Client: How can a binder grip a site where an exposed tyrosine, an isoleucine and a proline lie among charged side chains that favor water? The target is serine peptidase inhibitor Kazal type 1.

Target sequence: MKITSIFLLTILALMSYSGDCRINKQGRQPVCEDIGGCIKIYDPVCGTDGRTYPNECTLCQENKNRQFPVLIRKKGTC

Starting nanobody: QVQLVESGGGLVQAGGSLRLSCAASGFTHEILAHHWYRQAPGKEREWVAAIEVASGSTHYADSVKGRFTISRDNAKNTVYLQMNSLKPEDTAVYYCNVETLVSKRLIEDYWGQGTQVTVSS

This is the structural model for those sequences.
């Protein structure tokens, strides 16, 4: 059906343009061990929020106070 | 020898503004980022904002986005937190934090003593 195809194409196009941040969120969950603190090792990760965290444990600590956790987009600085 | 001196806290009515300052001195290692944290009575300390030194990128907790602005004066080695549209839930002790790269693989955090912000309704 032409109308259905037009709606599907426009929905797909909108997802391609503006939905990448919500649907194509490319991140892994951090491995978090809640043992009171983080070792002060510099081993940075780039969060899905665009922030560089000094290590994965620090991202875990910050996620405790978030309604929606930040995931790891890639190893290293953003 | 490292010192962080916070200032600018106080009592303000809801909807008002405050500007916090954190003057940093005595640092000999590369500063990676400056942070503001806060701790309300009976709650855990929470991250508020960050400015990354190398990129200049700024980041904010969702609860303060659009109301708070972090900035840095590189010449004075001073970081600011401009707090607008203050709410009673912003009442807390605010701490500045400096994150340094001590070696290629080690970091060190430095904390101020905190400054009280009280927002009355």
């Amino acid at each position: 059906m032409k109308i259905t195809s037009i709606f599907l194409l426009t929905i797909l196009a909108l997802m391609s343009y503006s939905g990448d941040c919500r649907i194509n969120k490319q991140g892994r969950q951090p491995v978090c061990e809640d043992i009171g603190g983080c070792i002060k090792i510099y081993d940075p990760v780039c969060g899905t929020d665009g922030r560089t965290y000094p290590n994965e444990c620090t991202l875990c600590q910050e996620n405790k106070n978030r309604q929606f956790p930040v995931l790891i987009r890639k190893k290293g600085t953003c | 020898q490292v010192q962080l001196v916070e200032s600018g806290g106080g009592l303000v009515q809801a909807g008002g503004s405050l500007r916090l300052s954190c003057a940093a001195s005595g640092f000999t290692h590369e500063i990676l980022a400056h942070h503001w944290y806060r701790q309300a009575p009976g709650k855990e300390r929470e991250w508020v904002a960050a400015i990354e030194v190398a990129s200049g990128s700024t980041h904010y907790a969702d609860s303060v986005k659009g109301r708070f602005t972090i900035s840095r004066d590189n010449a004075k080695n001073t970081v600011y937190l401009q707090m607008n549209s203050l709410k009673p839930e912003d009442t807390a002790v605010y701490y500045c934090n400096v994150e340094t790269l001590v070696s290629k693989r080690l970091i060190e955090d430095y904390w101020g003593q905190g400054t009280q912000v009280t927002v009355s309704s």

Consultant: It has to cover nonpolar surface while giving buried polar groups partners. Every structure and binding effect here comes from computation, not measurement. Numbering is sequential along each chain, with no antibody scheme.

Client: Binder Leu101, in the CDR3 loop, rests against target Tyr42. What would you expect from p.Leu101Phe?

Consultant: Weaker binding, probably. The mutant has no reliable pose, but the ring may be too bulky here.

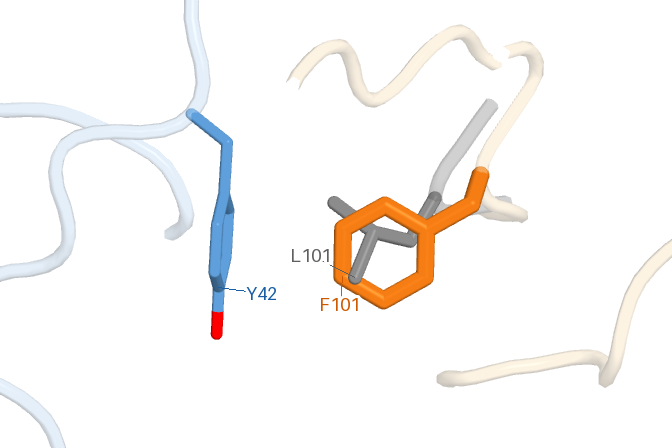
The p.Leu101Phe mutant overlaid on the baseline pose near target Tyr42, with the old side chain gray, the new orange and target residues blue. These views use one predicted model apiece and draw its polar contacts as dashes; a bond that most other predictions lack is treated as absent in the text.

Client: Does p.Leu101Asn, at that same contact, bind less or more avidly than the baseline?

Consultant: Far less avidly, by prediction. Its placement is uncertain; a polar amide probably covers the tyrosine poorly.

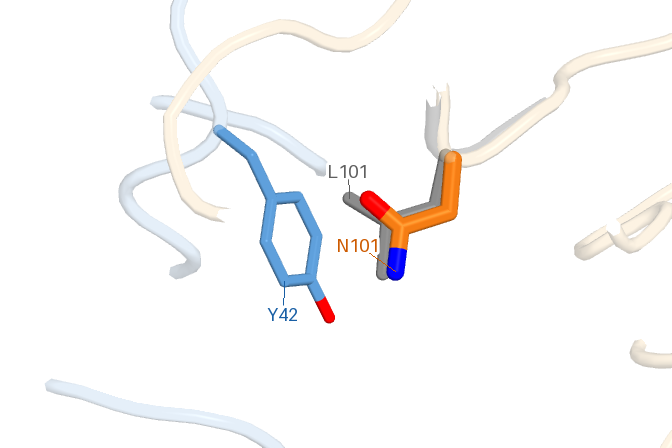
The p.Leu101Asn mutant overlaid on the baseline pose near target Tyr42.

Client: In CDR3, Leu106 grazes target Lys40, Ile41 and Tyr42. Binder Ile107 packs against target Lys40, Tyr42 and Pro54, sharing a backbone hydrogen bond with Lys40. Assume p.Leu106Thr and p.Ile107Thr together. Does binding drop?

Consultant: Yes, it is predicted to drop. No dependable pose emerges. Lost nonpolar surface is a plausible cause, though neither mutation can be singled out.

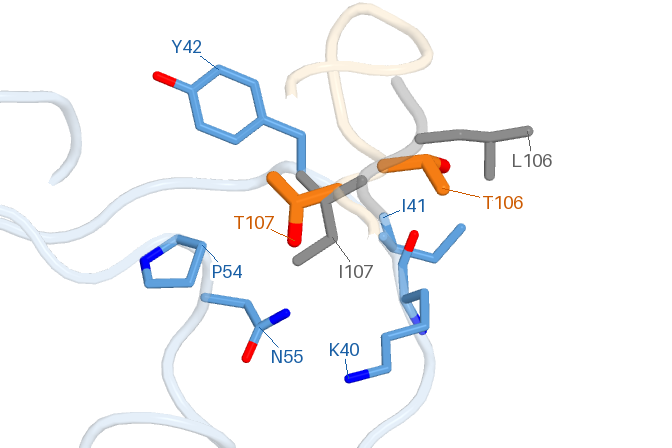
The p.Leu106Thr and p.Ile107Thr mutations overlaid on the baseline pose near target Lys40, Ile41, Tyr42 and Pro54.

Client: His59 in CDR2 lies against target Arg51. Does p.His59Gln reduce affinity?

Consultant: Yes, predicted affinity falls sharply. The geometry is unresolved, but flexible glutamine may support the arginine less well than a ring does.

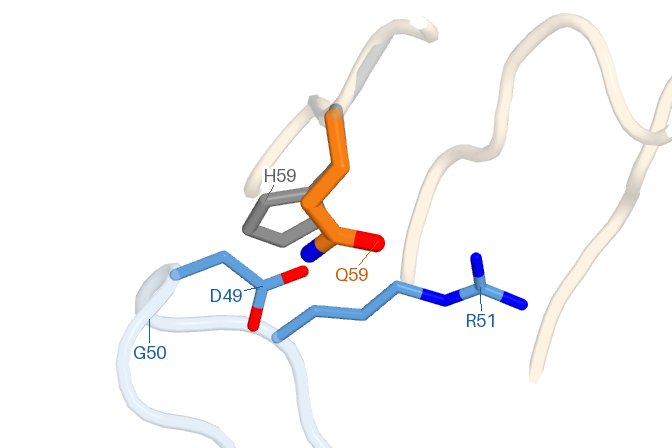
The p.His59Gln mutant overlaid on the baseline pose near target Asp49, Gly50 and Arg51.

Client: Back to binder Ile107, against target Lys40, Tyr42 and Pro54. Does p.Ile107Met weaken or strengthen binding?

Consultant: It strengthens predicted binding and becomes the baseline. The partners and backbone bond are unchanged, so perhaps pliable methionine simply fits them better.

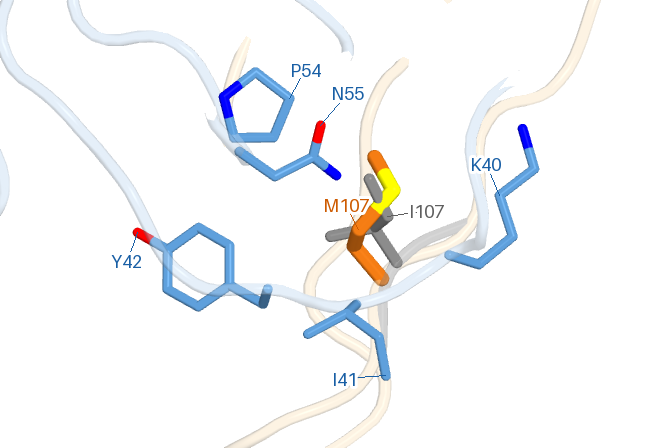
The p.Ile107Met mutation beside target Lys40, Tyr42 and Pro54.

Client: Ala50 in CDR2 only brushes target Arg51. What would you expect from p.Ala50Gly?

Consultant: Expect stronger binding, so it joins Met107 in the baseline. The glycine makes no lasting target contact, leaving the gain unexplained.

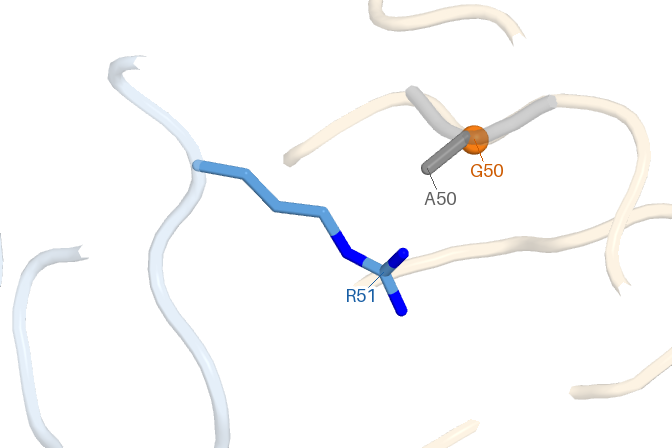
The p.Ala50Gly mutation beside target Arg51.

Client: Binder Met107 now covers target Lys40, Tyr42 and Pro54. Does p.Met107Trp bind less or more avidly?

Consultant: Far less avidly, as modelled. There is no trustworthy pose; the large indole may be hard to accommodate in this baseline.

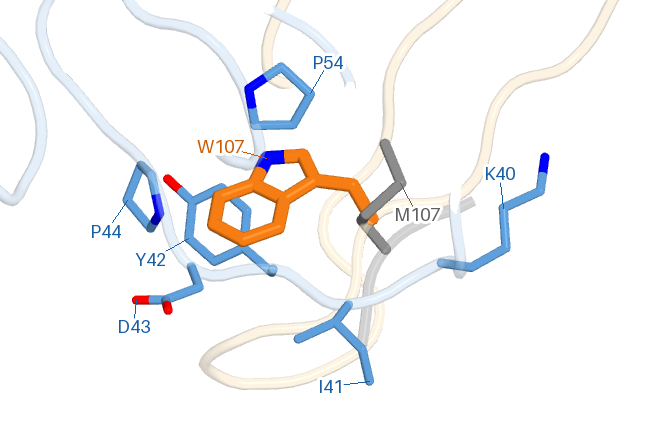
The p.Met107Trp mutant overlaid on the baseline pose near target Lys40, Tyr42 and Pro54.

Client: Assume the reversion p.Met107Ile instead. Is binding predicted to drop?

Consultant: Yes, so methionine stays. Isoleucine keeps the same contacts and even adds target Ile41, which suggests that fit matters more than touching extra residues.

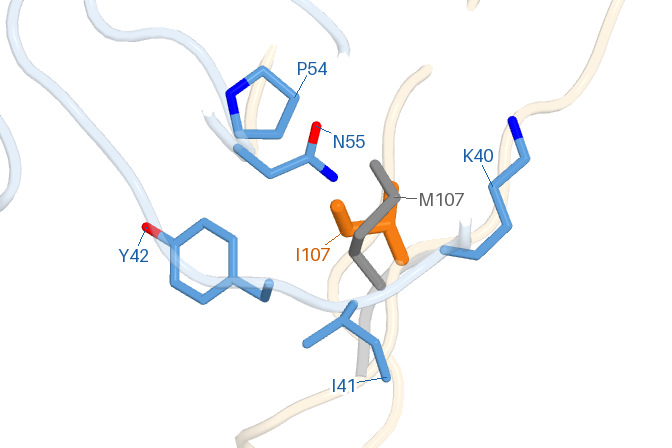
The p.Met107Ile mutation beside target Lys40, Ile41, Tyr42 and Pro54.

Client: Glu52 in CDR2 touches target Thr52 and hydrogen-bonds to its backbone. Does p.Glu52Tyr reduce affinity?

Consultant: Yes, computed affinity decreases greatly. Tyrosine still touches the threonine but loses the hydrogen bond, so the carboxylate probably provides an anchor that packing cannot replace.

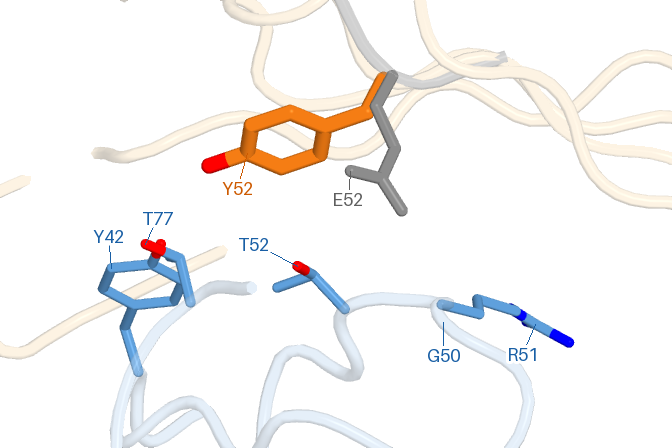
The p.Glu52Tyr mutation beside target Tyr42, Arg51 and Thr52.

Client: Binder Leu101 still meets target Tyr42. Does p.Leu101Glu weaken or strengthen binding?

Consultant: It greatly weakens predicted binding. No pose is convincing, but burying a charge against the ring is probably costly. Leucine outperforms aromatic, polar and charged replacements alike.

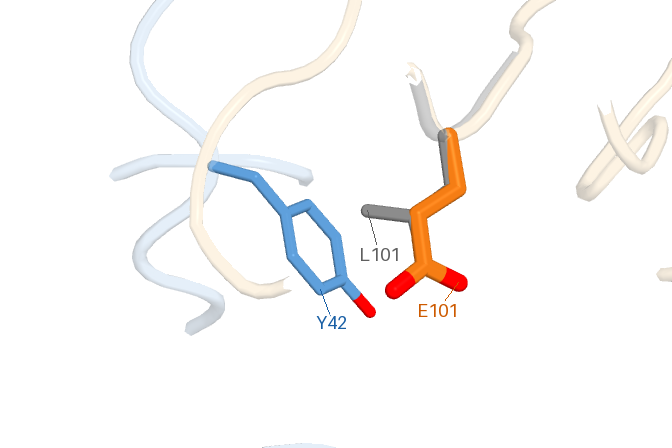
The p.Leu101Glu mutant overlaid on the baseline pose near target Tyr42.

Client: Binder His59 contacts target Arg51, and Arg105 in CDR3 pairs backbones with target Tyr42. What would you expect from p.His59Tyr with p.Arg105Trp?

Consultant: Expect much weaker binding. Yet Trp105 keeps the backbone bond, while Tyr59 retains target Arg51 and both touches target Gly50 and bonds to its backbone. Binder Glu52 also gains a hydrogen bond to target Thr52. These contacts explain neither the loss nor which mutation causes it.

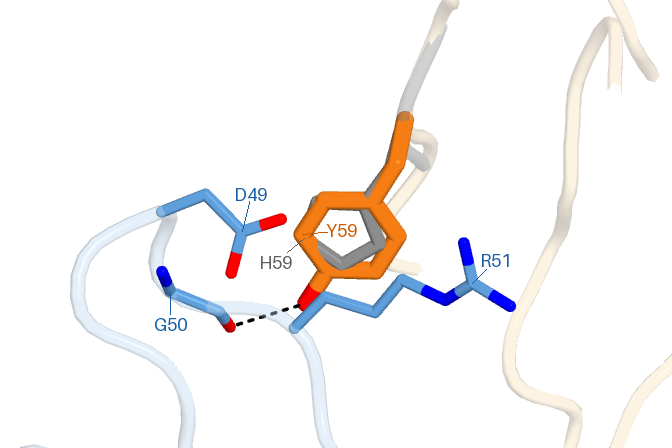
The p.His59Tyr mutation beside target Asp49, Gly50 and Arg51.

Client: Take binder His59, on target Arg51, and binder Met107, on target Lys40, Tyr42 and Pro54. Does p.His59Pro with p.Met107Trp bind less or more avidly?

Consultant: More avidly, by prediction, and both enter the baseline. Pro59 lies against target Gly50 and Arg51, while Trp107 keeps methionine's contacts and adds target Ile41. Binder His35 and Tyr37 now engage target Arg51, and binder Glu44 meets target Asn65, although binder Trp47 loses target Glu62. Since tryptophan alone fares badly, proline may shift the binder enough to accommodate it. Proline's effect alone is unknown.

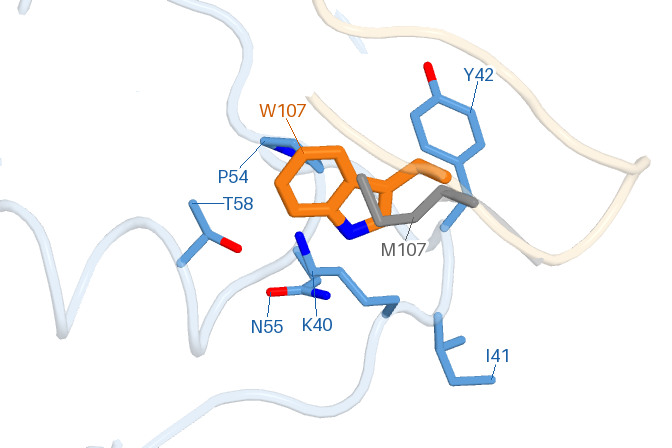
The p.Met107Trp mutation beside target Lys40, Ile41, Tyr42 and Pro54.

Client: His35 in CDR1 leans on target Arg51, while binder Gly50 has no stable contact. Assume p.His35Asn and p.Gly50Ala. Does binding drop?

Consultant: No, it is predicted to stay about level, and the baseline stands. Asn35 only grazes the arginine, and Ala50 finds no steady partner. Both positions seem tolerant here, unless their effects cancel.

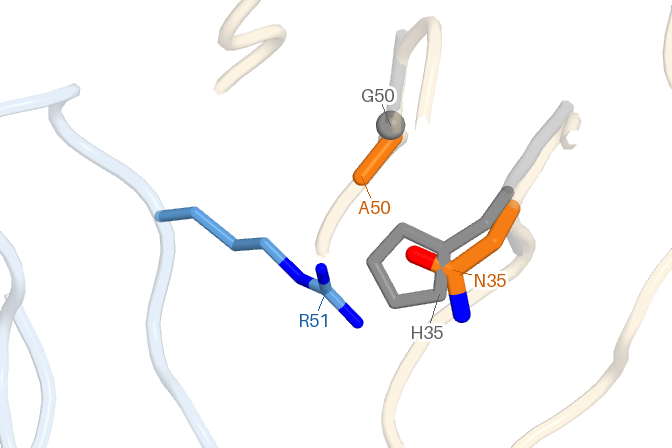
The p.His35Asn and p.Gly50Ala mutations beside target Arg51.

Client: With binder His35 on target Arg51, and binder Trp107 spanning target Lys40 to Tyr42 and Pro54, does p.His35Glu plus p.Trp107Ser reduce affinity?

Consultant: Yes, modelled affinity decreases steeply. The pose is uncertain. Little serine probably leaves the nonpolar patch uncovered, but the new glutamate could also contribute.

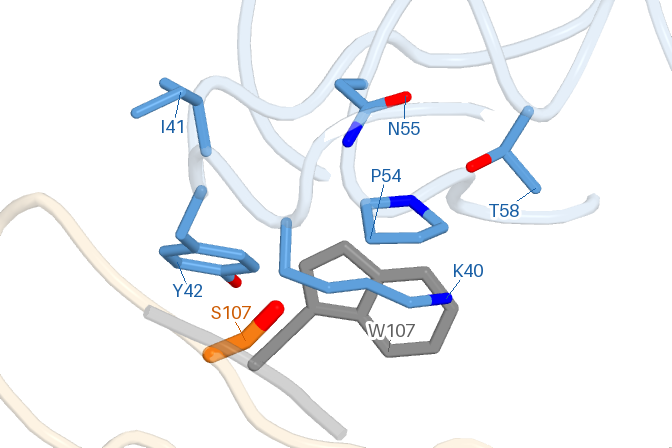
The p.Trp107Ser mutation overlaid on the baseline pose near target Lys40, Ile41, Tyr42 and Pro54.

Client: Leu32 in CDR1 touches target Tyr42, and Asp109 in CDR3 forms a salt bridge with target Lys40. Does p.Leu32Lys with p.Asp109Pro weaken or strengthen binding?

Consultant: It weakens predicted binding severely, with no reliable pose. The pair puts charge at a nonpolar contact and removes the acid from a salt bridge; either could be responsible.

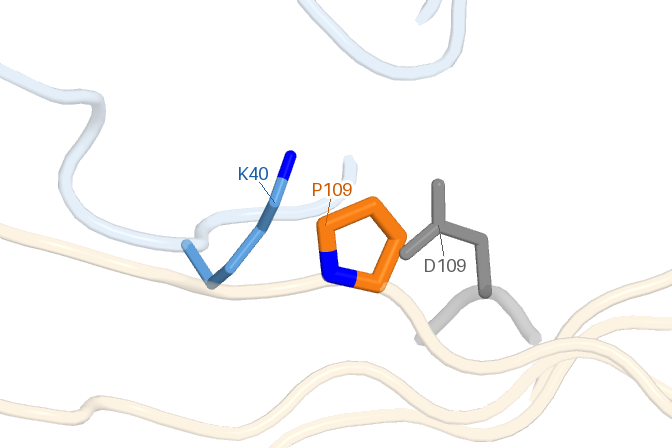
The p.Asp109Pro mutation overlaid on the baseline pose near target Lys40.

Client: Binder His35 rests on target Arg51, and Ser57 in CDR2 skims target Gly50. What would you expect from p.His35Asn with p.Ser57Leu?

Consultant: Expect roughly unchanged binding, so neither is kept. Asn35 hardly reaches the arginine, Leu57 meets target Cys78, and binder Arg45 regains a backbone hydrogen bond to target Asn65. These changes may be minor or may offset each other.

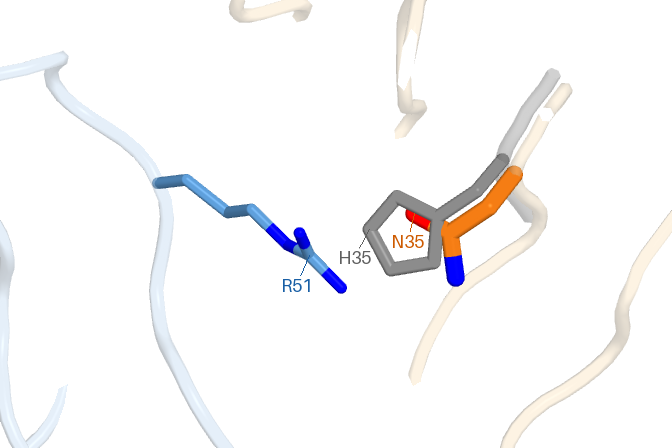
The p.His35Asn mutation beside target Arg51.

Client: Which design comes out best overall?

Consultant: The one carrying p.Ala50Gly, p.His59Pro and p.Ile107Trp. It is predicted to bind far better than the start, with a confidently modelled interface.

Final sequence: QVQLVESGGGLVQAGGSLRLSCAASGFTHEILAHHWYRQAPGKEREWVAGIEVASGSTPYADSVKGRFTISRDNAKNTVYLQMNSLKPEDTAVYYCNVETLVSKRLWEDYWGQGTQVTVSS

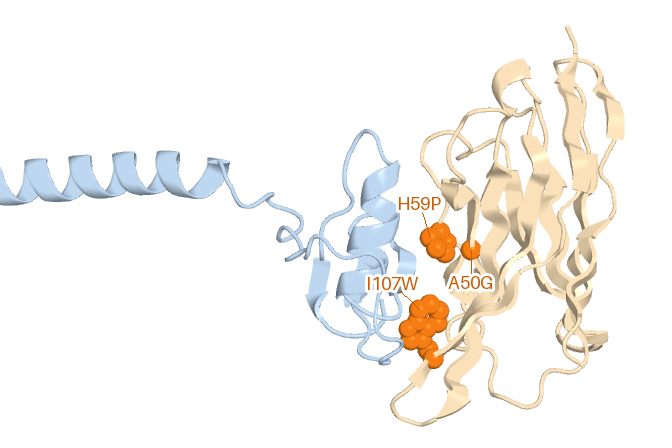
The final complex, with the target pale blue, the binder pale orange and side chains that differ from the start as orange spheres.

Client: What does this target want from a binder?

Consultant: The predictions favor nonpolar cover for target Tyr42 from binder Leu32, Leu101 and position 107, where methionine serves, or tryptophan when accompanied by Pro59. The backbones of binder residues 105 and 107 bond to target Tyr42 and Lys40, respectively.

Around that patch they favor polar partners: binder Glu52 for target Thr52, binder Glu99 for target Arg51, binder Glu108 and Asp109 for target Lys40, and framework Tyr37 for target Arg51 and Glu62. Of these, only Glu52 is probed by a single mutation. Binder position 50 suits a very small residue, and position 35 appears to accept histidine or asparagine.

In the binder, the predictions argue against aromatic or polar residues at 101, tyrosine at 52, glutamine at 59 and tryptophan at 107 alongside His59. Small polar residues at 107 also look unfavorable, though that evidence comes only from paired mutations.